# Antibody Fv replacements against RQC P-site tRNA stabilizing factor

The target is RQC P-site tRNA stabilizing factor from the Terrabacteria group.

Target sequence: MRIDKFLKVTRLVKRRETAKELCEDGDVLLNGKAAKAMSEVNPGDLLTLVLGRHTIVAKILDVRPFANKESAASLYEIVSDTIAERSTPNA

Starting Fv and first reference, each chain numbered sequentially: VH: EVQLVQSGAEVKKPGASVKVSCKASGYTGTNLRIHWVRQAPGQGLEWIGGISSLFDVAIYRRKFQGRVTMTADTSTSTVYMELSSLRSEDTAVYYCAKQSEPSLGYWGQGTLVTVSS VL: DVQVTQSPSSLSASVGDRVTITCRSSQSTLNIYVFSYLSWYLHKPGKAPQLLIYEASNRASGVPDRFSGSGSGTDFTLTISSLQPEDFATYYCMQKVGVYFTFGQGTKVEIK

This is the structural model for those sequences.
């Protein structure tokens, strides 16, 4: 399955067009390498992506052509979720 | 091709604020990623921060946190950077740049901001 | 905080010379849990910076093949195989780590 479709099916990204743009901007890694929108994903792959302030690392558990809201999160496991630091005022 | 056009030069007094605009003409995507970079006289390039128009999220370099605000107007594909409590050391050329690949591939023409008494 | 250090700070060279500039970062590009990309820029007074190399070794569109980048991990090199008159400028490396960008201090390449 293409990574841009997978990002949409899992609801990690709402629109496939946005998933393509994230890849083009270098905000998606597949197994530590920059992913293209057409890169193929498989169970066991490690996915790293930037969603706003979040840098998410997810392990792909399953790849399915469809998922409802409840089952979409079951297709991957969050390995880490690093939130960009909201700077405190200088003290 | 995407072209970044910035607002004109500004002269400000210490303690004032400045707001610089960056219009991304020719951009047709869903997530405009704009970064701001400055160069003070005799200094190197310094990243200030960046904004994602889709997530409406701005990330700032720590030294600017509390003095900088970045906003996006998606209807006009325009991003703004406002720097407050200006000091003489804020005198610089301010560039906007569009993220493309994991790098800054498109750059605005620069905006000179001069802070003087 | 990520530290990015270029060497040398300046150099003098003649047209036709091979020029080598190095960039060292405190954050490795080989960490699969952290986004880390290294790019190179050219900057001339009065002009906007220009992307030369992205992802350490890929030339940007329109960049002459005399420019090459190499390296991985923490150590990176920009090479100009035969310096041309238009190549006298200041060169910067920049590392993207996650959502943060950090420029090296720059290397000024001057005519000898």
């Amino acid at each position: 399955m293409r990574i841009d479709k997978f990002l949409k099916v899992t609801r990690l990204v709402k629109r496939r067009e946005t998933a393509k743009e994230l890849c083009e901007d270098g905000d998606v890694l597949l197994n530590g390498k920059a992913a293209k929108a057409m890169s193929e994903v498989n169970p066991g792959d490690l996915l790293t992506l930037v969603l706003g302030r979040h840098t998410i690392v997810a392990k792909i558990l399953d790849v399915r052509p469809f998922a409802n809201k409840e089952s979409a999160a079951s297709l991957y496991e969050i390995v880490s979720d690093t939130i960009a630091e909201r700077s405190t005022p200088n003290a | 091709e995407v072209q970044l056009v910035q607002s004109g030069a500004e002269v400000k007094k210490p303690g004032a604020s400045v707001k610089v605009s960056c219009k991304a003409s020719g951009y047709t995507g869903t997530n405009l990623r704009i970064h701001w970079v400055r160069q003070a006289p005799g200094q190197g390039l310094e990243w200030i921060g960046g904004i994602s128009s889709l997530f409406d999220v701005a990330i700032y370099r720590r030294k600017f946190q509390g003095r900088v605000t970045m906003t996006a107007d998606t209807s006009t594909s325009t991003v703004y950077m406002e720097l407050s409590s200006l000091r003489s050391e804020d005198t610089a050329v301010y560039y906007c740049a569009k993220q493309s690949e994991p790098s800054l591939g498109y750059w605005g023409q620069g905006t000179l901001v001069t802070v003087s008494s | 905080d990520v530290q990015v250090t270029q060497s040398p700070s300046s150099l003098s060279a003649s047209v036709g010379d091979r020029v080598t500039i190095t960039c060292r970062s405190s954050q490795s590009t080989l960490n699969i849990y952290v986004f880390s990309y290294l790019s190179w820029y050219l900057h001339k007074p009065g002009k906007a910076p220009q992307l030369l190399i992205y992802e350490a070794s890929n030339r940007a569109s329109g960049v002459p093949d005399r420019f090459s980048g190499s390296g991985s991990g923490t150590d990176f090199t920009l090479t100009i195989s035969s310096l041309q008159p238009e190549d006298f400028a200041t060169y910067y490396c920049m590392q993207k780590v996650g959502v943060y960008f950090t420029f090296g201090q720059g290397t000024k390449v001057e005519i000898k």

All structures and binding effects here are computed rather than measured, and may be mistaken.

## 1. Light position 32

The replacement is I to L at light position 32, where isoleucine rests against target G32 and L46. With leucine in place, the binder appears to match the reference in predicted affinity. Leucine only grazes this patch, suggesting that a close fit matters little here. The reference stands.

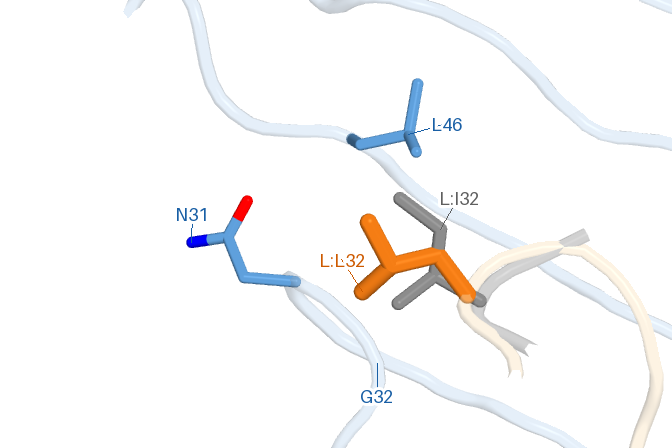
I to L at light position 32, old side chain gray and new orange, with target N31, G32 and L46 in blue. Dashes in these pictures mark polar contacts in a single prediction; the text goes by what most predictions agree on, which may be fewer bonds.

## 2. Light position 32

This candidate makes I to F at light position 32, again beside target G32 and L46. By the model's reckoning, it is as good a binder as the reference. The ring lies against target N31 and G32, apparently trading one modest contact for another. Isoleucine stays.

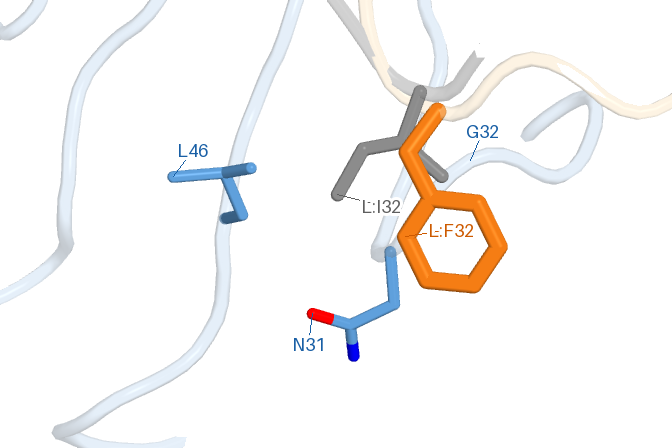
I to F at light position 32, with target N31, G32 and L46.

## 3. Heavy position 30

T to F at heavy position 30 replaces a threonine that touches target E17 and hydrogen-bonds to T18 and E21. The predicted effect is unchanged affinity. Phenylalanine keeps the backbone bond to target E21 and leans on R15 and E17, perhaps offsetting the lost hydroxyl bonds. Threonine stays.

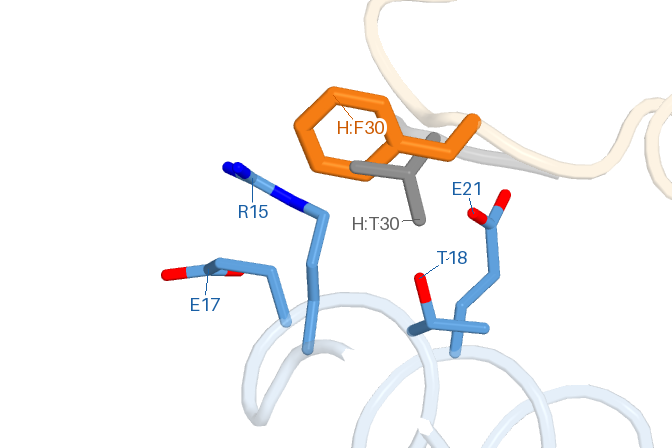
T to F at heavy position 30, with target R15, E17, T18 and E21.

## 4. Light positions 35, 37 and 99

The light chain takes F to Y at position 35, Y to F at 37 and V to N at 99. Light F35 covers target G26–L29, T48–V50 and T55. Light Y37 bonds to the target G26 backbone and touches L29 and A34, while light V99 meets target V50.

The candidate is predicted to bind about as well as the reference and is not kept. Light Y35 retains only target L29, light F37 loses the hydrogen bond, and light N99 bonds to the target G52 backbone. Gains and losses may cancel.

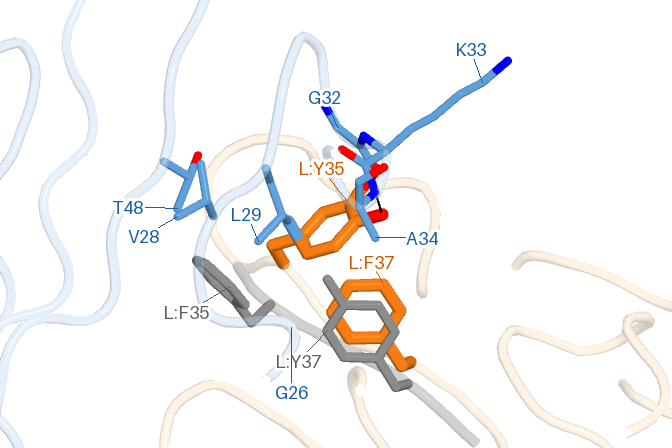
F to Y at light position 35 and Y to F at 37, with target G26, V28, L29, A34 and T48.

## 5. Heavy position 55

F to Y at heavy position 55 adds a hydroxyl to a ring lying against target L51 and G52. With tyrosine in place, the binder is computed to match the reference. The ring keeps both contacts, and the hydroxyl seems to add nothing. Phenylalanine stays.

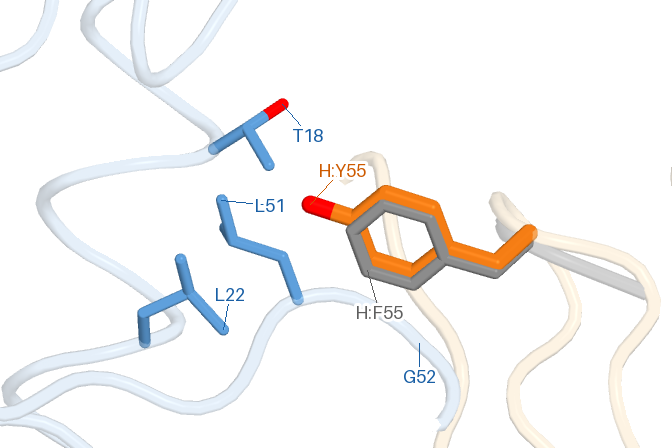
F to Y at heavy position 55, with target T18, L22, L51 and G52.

## 6. Heavy positions 29, 55 and 59

The heavy chain takes G to E at position 29, F to S at 55 and I to V at 59. The glycine skims target E17 and E21, the phenylalanine meets L51 and G52, and the isoleucine meets R53 and A84.

With these in place, the modelled binder appears to underperform the reference, which stands. No reliable bound arrangement emerges, so the reason is conjecture: smaller side chains may bury less surface, and the new glutamate may repel the target's glutamates.

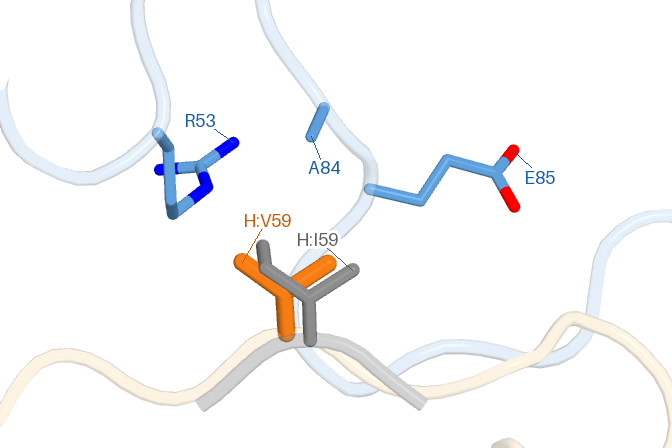
I to V at heavy position 59, with target R53, A84 and E85.

## 7. Light position 100

Y to W at light position 100 replaces a tyrosine that contacts target A84 and bonds to the E85 backbone. By the model's reckoning, the candidate binds as well as the reference. Tryptophan only brushes those residues, so this loop contact probably contributes little. Tyrosine stays.

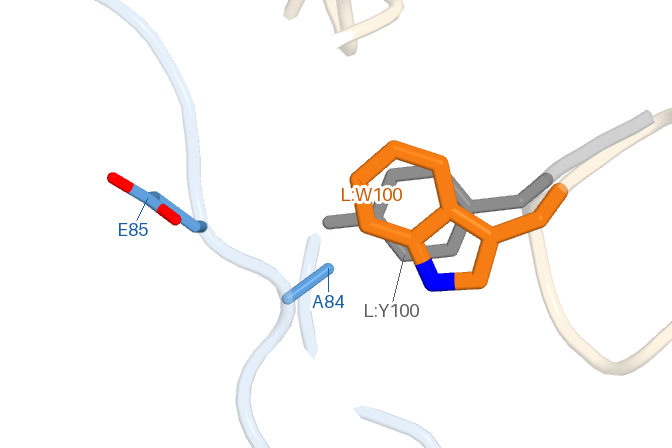
Y to W at light position 100, with target A84 and E85.

## 8. Heavy position 28

T to K at heavy position 28 changes a residue that scarcely reaches target E17. The replacement leaves predicted affinity unchanged. Lysine remains just as peripheral, which may explain the tie, although heavy K98 gains a salt bridge to target D25. Threonine stays.

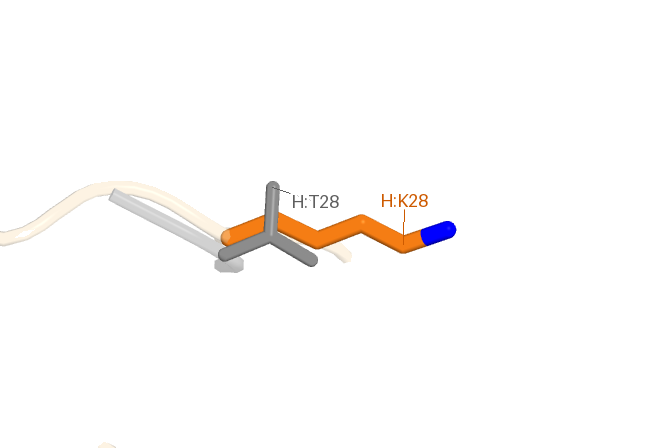
T to K at heavy position 28, with no target residue near enough to draw.

## 9. Heavy position 102

P to N at heavy position 102 replaces a proline resting on target G26. The candidate is expected to bind about as well as the reference. Asparagine, which has the backbone NH that proline lacks, bonds to the backbones of target D25 and G26. Heavy T30 loses its bond to target T18, possibly offsetting this. Proline stays.

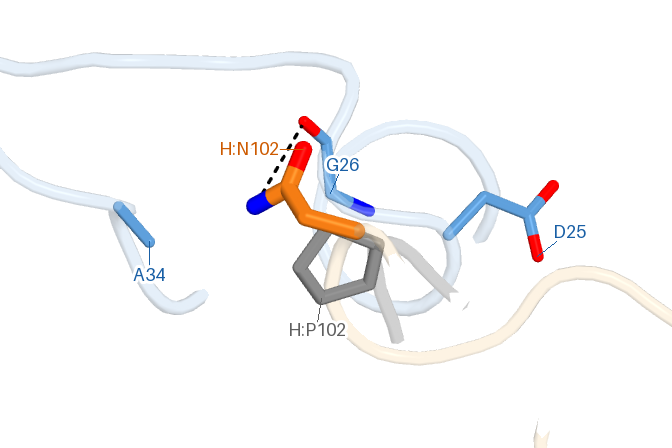
P to N at heavy position 102, with target D25, G26 and A34.

## 10. Heavy position 57

V to T at heavy position 57 swaps a methyl for a hydroxyl where valine contacts target G52 and R53. With threonine in place, the binder is predicted to outperform the reference, and it becomes the new reference. Threonine touches only target R53 and forms no new bond, so the contacts do not explain the gain.

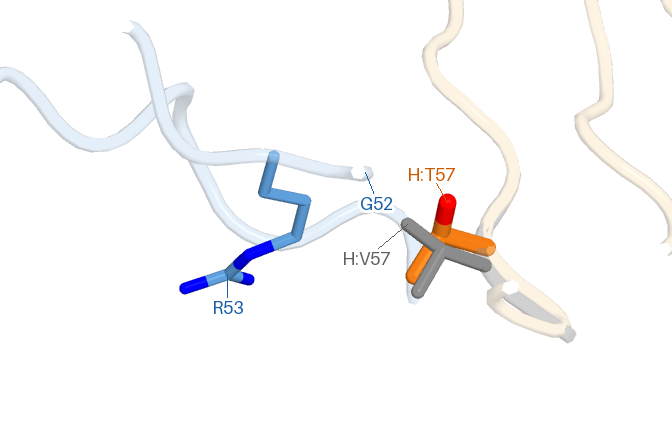
V to T at heavy position 57, with target G52 and R53.

## 11. Heavy positions 33 and 102, light position 37

This candidate combines R to K at heavy position 33, P to Q at heavy 102 and Y to F at light 37. The arginine forms a salt bridge with target D27, and the proline touches G26. The tyrosine bonds to the target G26 backbone and contacts L29 and A34.

With these in place, the modelled binder appears to outbind the reference by a wide margin, and all three carry forward. Lysine keeps the salt bridge, glutamine bonds to the target D25 and G26 backbones, and phenylalanine retains L29. Candidate 9 makes similar bonds without benefit, so the combination may matter, and no single replacement can be credited.

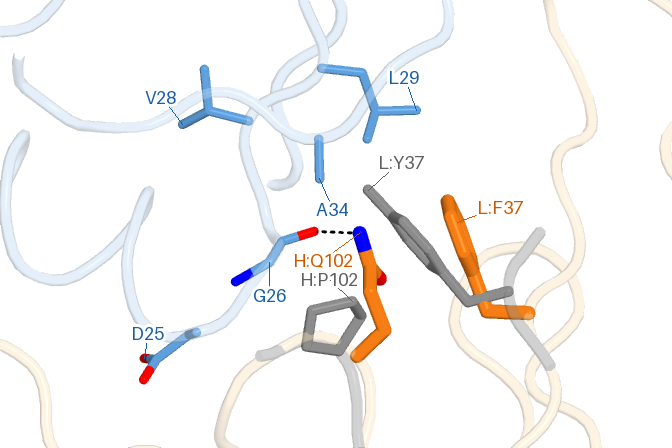
P to Q at heavy position 102 and Y to F at light 37, with target D25, G26, L29 and A34.

## 12. Heavy positions 29, 100 and 101

The heavy chain takes G to Y at position 29, S to E at 100 and E to K at 101. The glycine grazes target E21 and the serine grazes E24 and D25. The glutamate pairs backbone to backbone with target E24 and D25.

By the model's reckoning, this is a far weaker binder than the reference, which stands. Heavy Y29 remains marginal, heavy E100 finds no lasting partner, and heavy K101 loses the backbone pairing. Bonds from heavy Y27, T30 and K98 also disappear, suggesting a disturbed fit along the target helix.

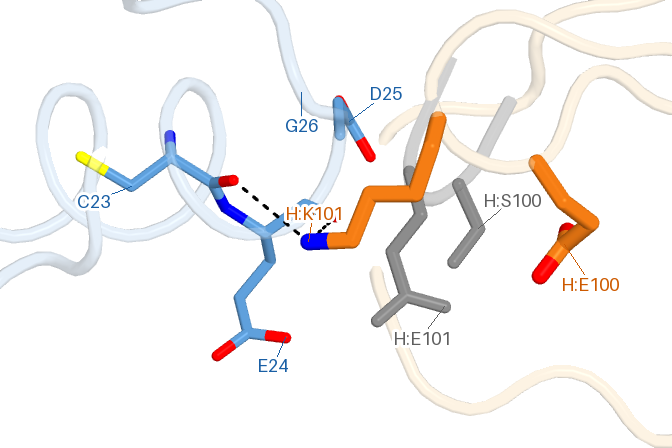
E to K at heavy position 101 and S to E at 100, with target C23, E24, D25 and G26.

## 13. Light position 96

K to R at light position 96 replaces a lysine that only just reaches target D27. The replacement raises predicted affinity and joins the reference. Arginine forms a salt bridge with target D27 and bonds to the G26 backbone, while light F35 and F37 regain neighboring contacts. Its longer reach and broad guanidinium group probably let it engage both partners.

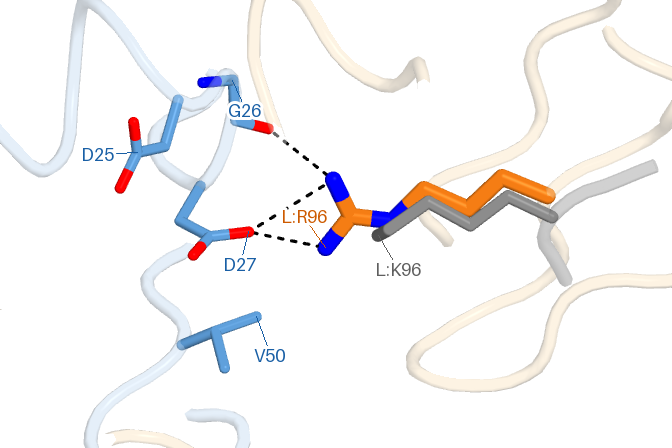
K to R at light position 96, with target D25, G26, D27 and V50.

## 14. Heavy positions 33 and 101, light position 100

The replacements are K to R at heavy position 33, E to G at heavy 101 and Y to L at light 100. The lysine pairs with target D27, and the tyrosine skims A84 and E85. The glutamate now has a salt bridge to target K36 alongside its backbone bonds.

The candidate is expected to bind less avidly than the reference and is dropped. Arginine keeps the bridge to target D27, leucine makes no stable contact, and glycine loses the glutamate's bonds. Glycine may loosen the loop, though its effect is not isolated.

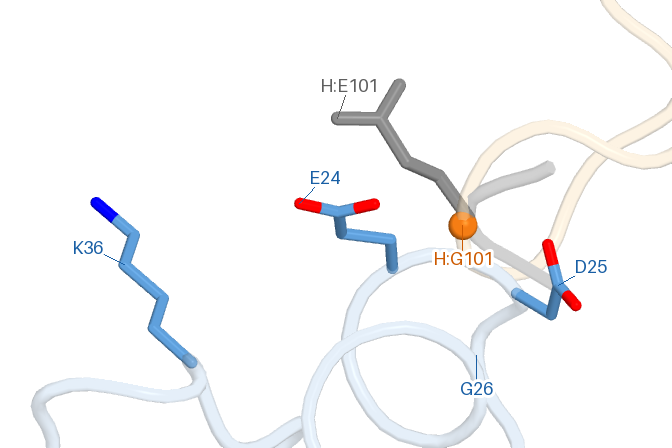
E to G at heavy position 101, with target E24, D25, G26 and K36.

## 15. Heavy positions 33, 100 and 101

The heavy chain takes K to R at position 33, S to Q at 100 and E to G at 101. The lysine pairs with target D27, the serine brushes E24 and D25, and the glutamate holds E24, D25 and K36.

With these in place, the binder is computed to underperform the reference, which stands. Arginine keeps its bridge and glutamine finds no consistent partner. As in candidate 14, the glutamate's bonds vanish and heavy Y27 and T30 lose bonds to the target helix, which points toward the shared replacements.

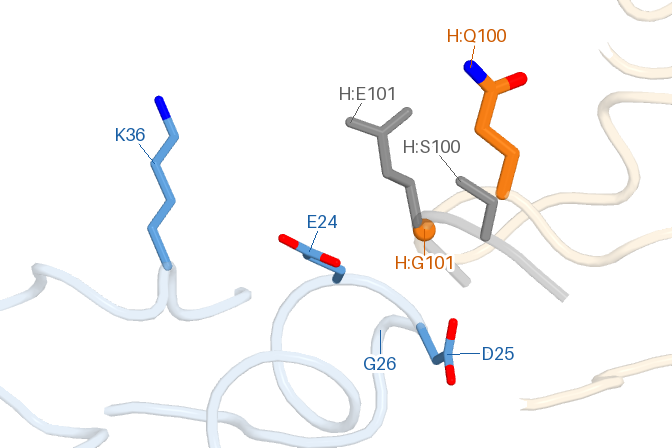
E to G at heavy position 101 and S to Q at 100, with target E24, D25, G26 and K36.

## 16. Heavy positions 55 and 101, light position 32

This candidate makes F to H at heavy position 55, E to W at heavy 101 and I to F at light 32. The phenylalanine meets target L51 and G52, the glutamate holds E24, D25 and K36, and the isoleucine grazes L46 and T48.

With these in place, the modelled binder appears to fall far below the reference, which stands. Histidine keeps the ring contacts, while light F32 has no settled contact. Tryptophan preserves the backbone bonds but cannot form the salt bridge to target K36. The lost charge may matter, as may the more polar histidine.

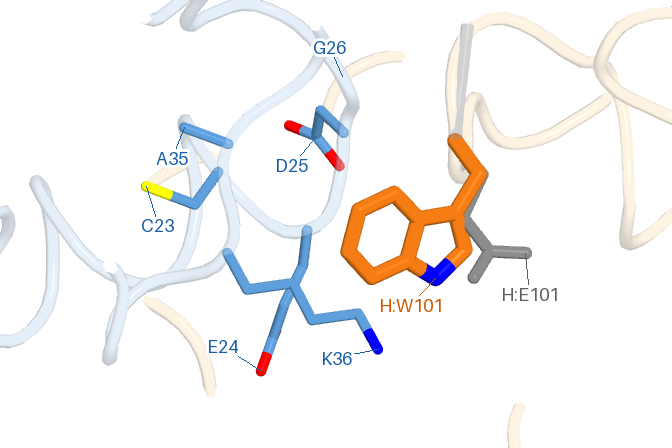
E to W at heavy position 101, with target E24, D25, G26 and K36.

## What the target wants from a binder

Candidate 13 is the best design, predicted to bind far better than the start. It carries heavy K33, T57 and Q102 with light F37 and R96.

Final sequence: VH: EVQLVQSGAEVKKPGASVKVSCKASGYTGTNLKIHWVRQAPGQGLEWIGGISSLFDTAIYRRKFQGRVTMTADTSTSTVYMELSSLRSEDTAVYYCAKQSEQSLGYWGQGTLVTVSS VL: DVQVTQSPSSLSASVGDRVTITCRSSQSTLNIYVFSFLSWYLHKPGKAPQLLIYEASNRASGVPDRFSGSGSGTDFTLTISSLQPEDFATYYCMQRVGVYFTFGQGTKVEIK

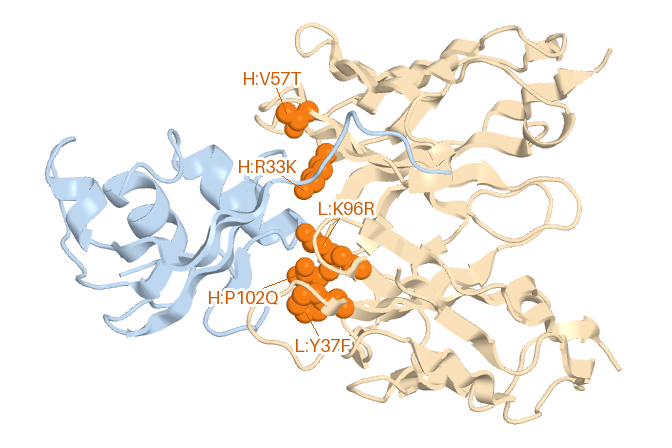
The final complex, target pale blue and binder pale orange, with side chains that differ from the start as orange spheres.

The predictions favor positive charges and backbone hydrogen bonds around target E24–D27. Heavy K33 and light R96 pair with target D27, heavy K98 pairs with D25, and heavy Q99, E101 and Q102 bond to the backbone of this stretch. Only light R96 and heavy T57 show a benefit individually.

Beside that center, the models favor hydrogen-bonding residues at heavy 27, 30 and 31, facing target T18 and E21. They also favor aromatic rings at light 35 and 37 over the target strands around L29, and at heavy 55 against target L51.

The predictions argue against replacing heavy E101, since every candidate that does so fares worse, although always alongside other replacements. They also disfavor shrinking heavy 55 and 59 while adding an acid at heavy 29. The single replacements tried at light 32 and 100 and heavy 28 and 30 are tolerated but offer no predicted gain.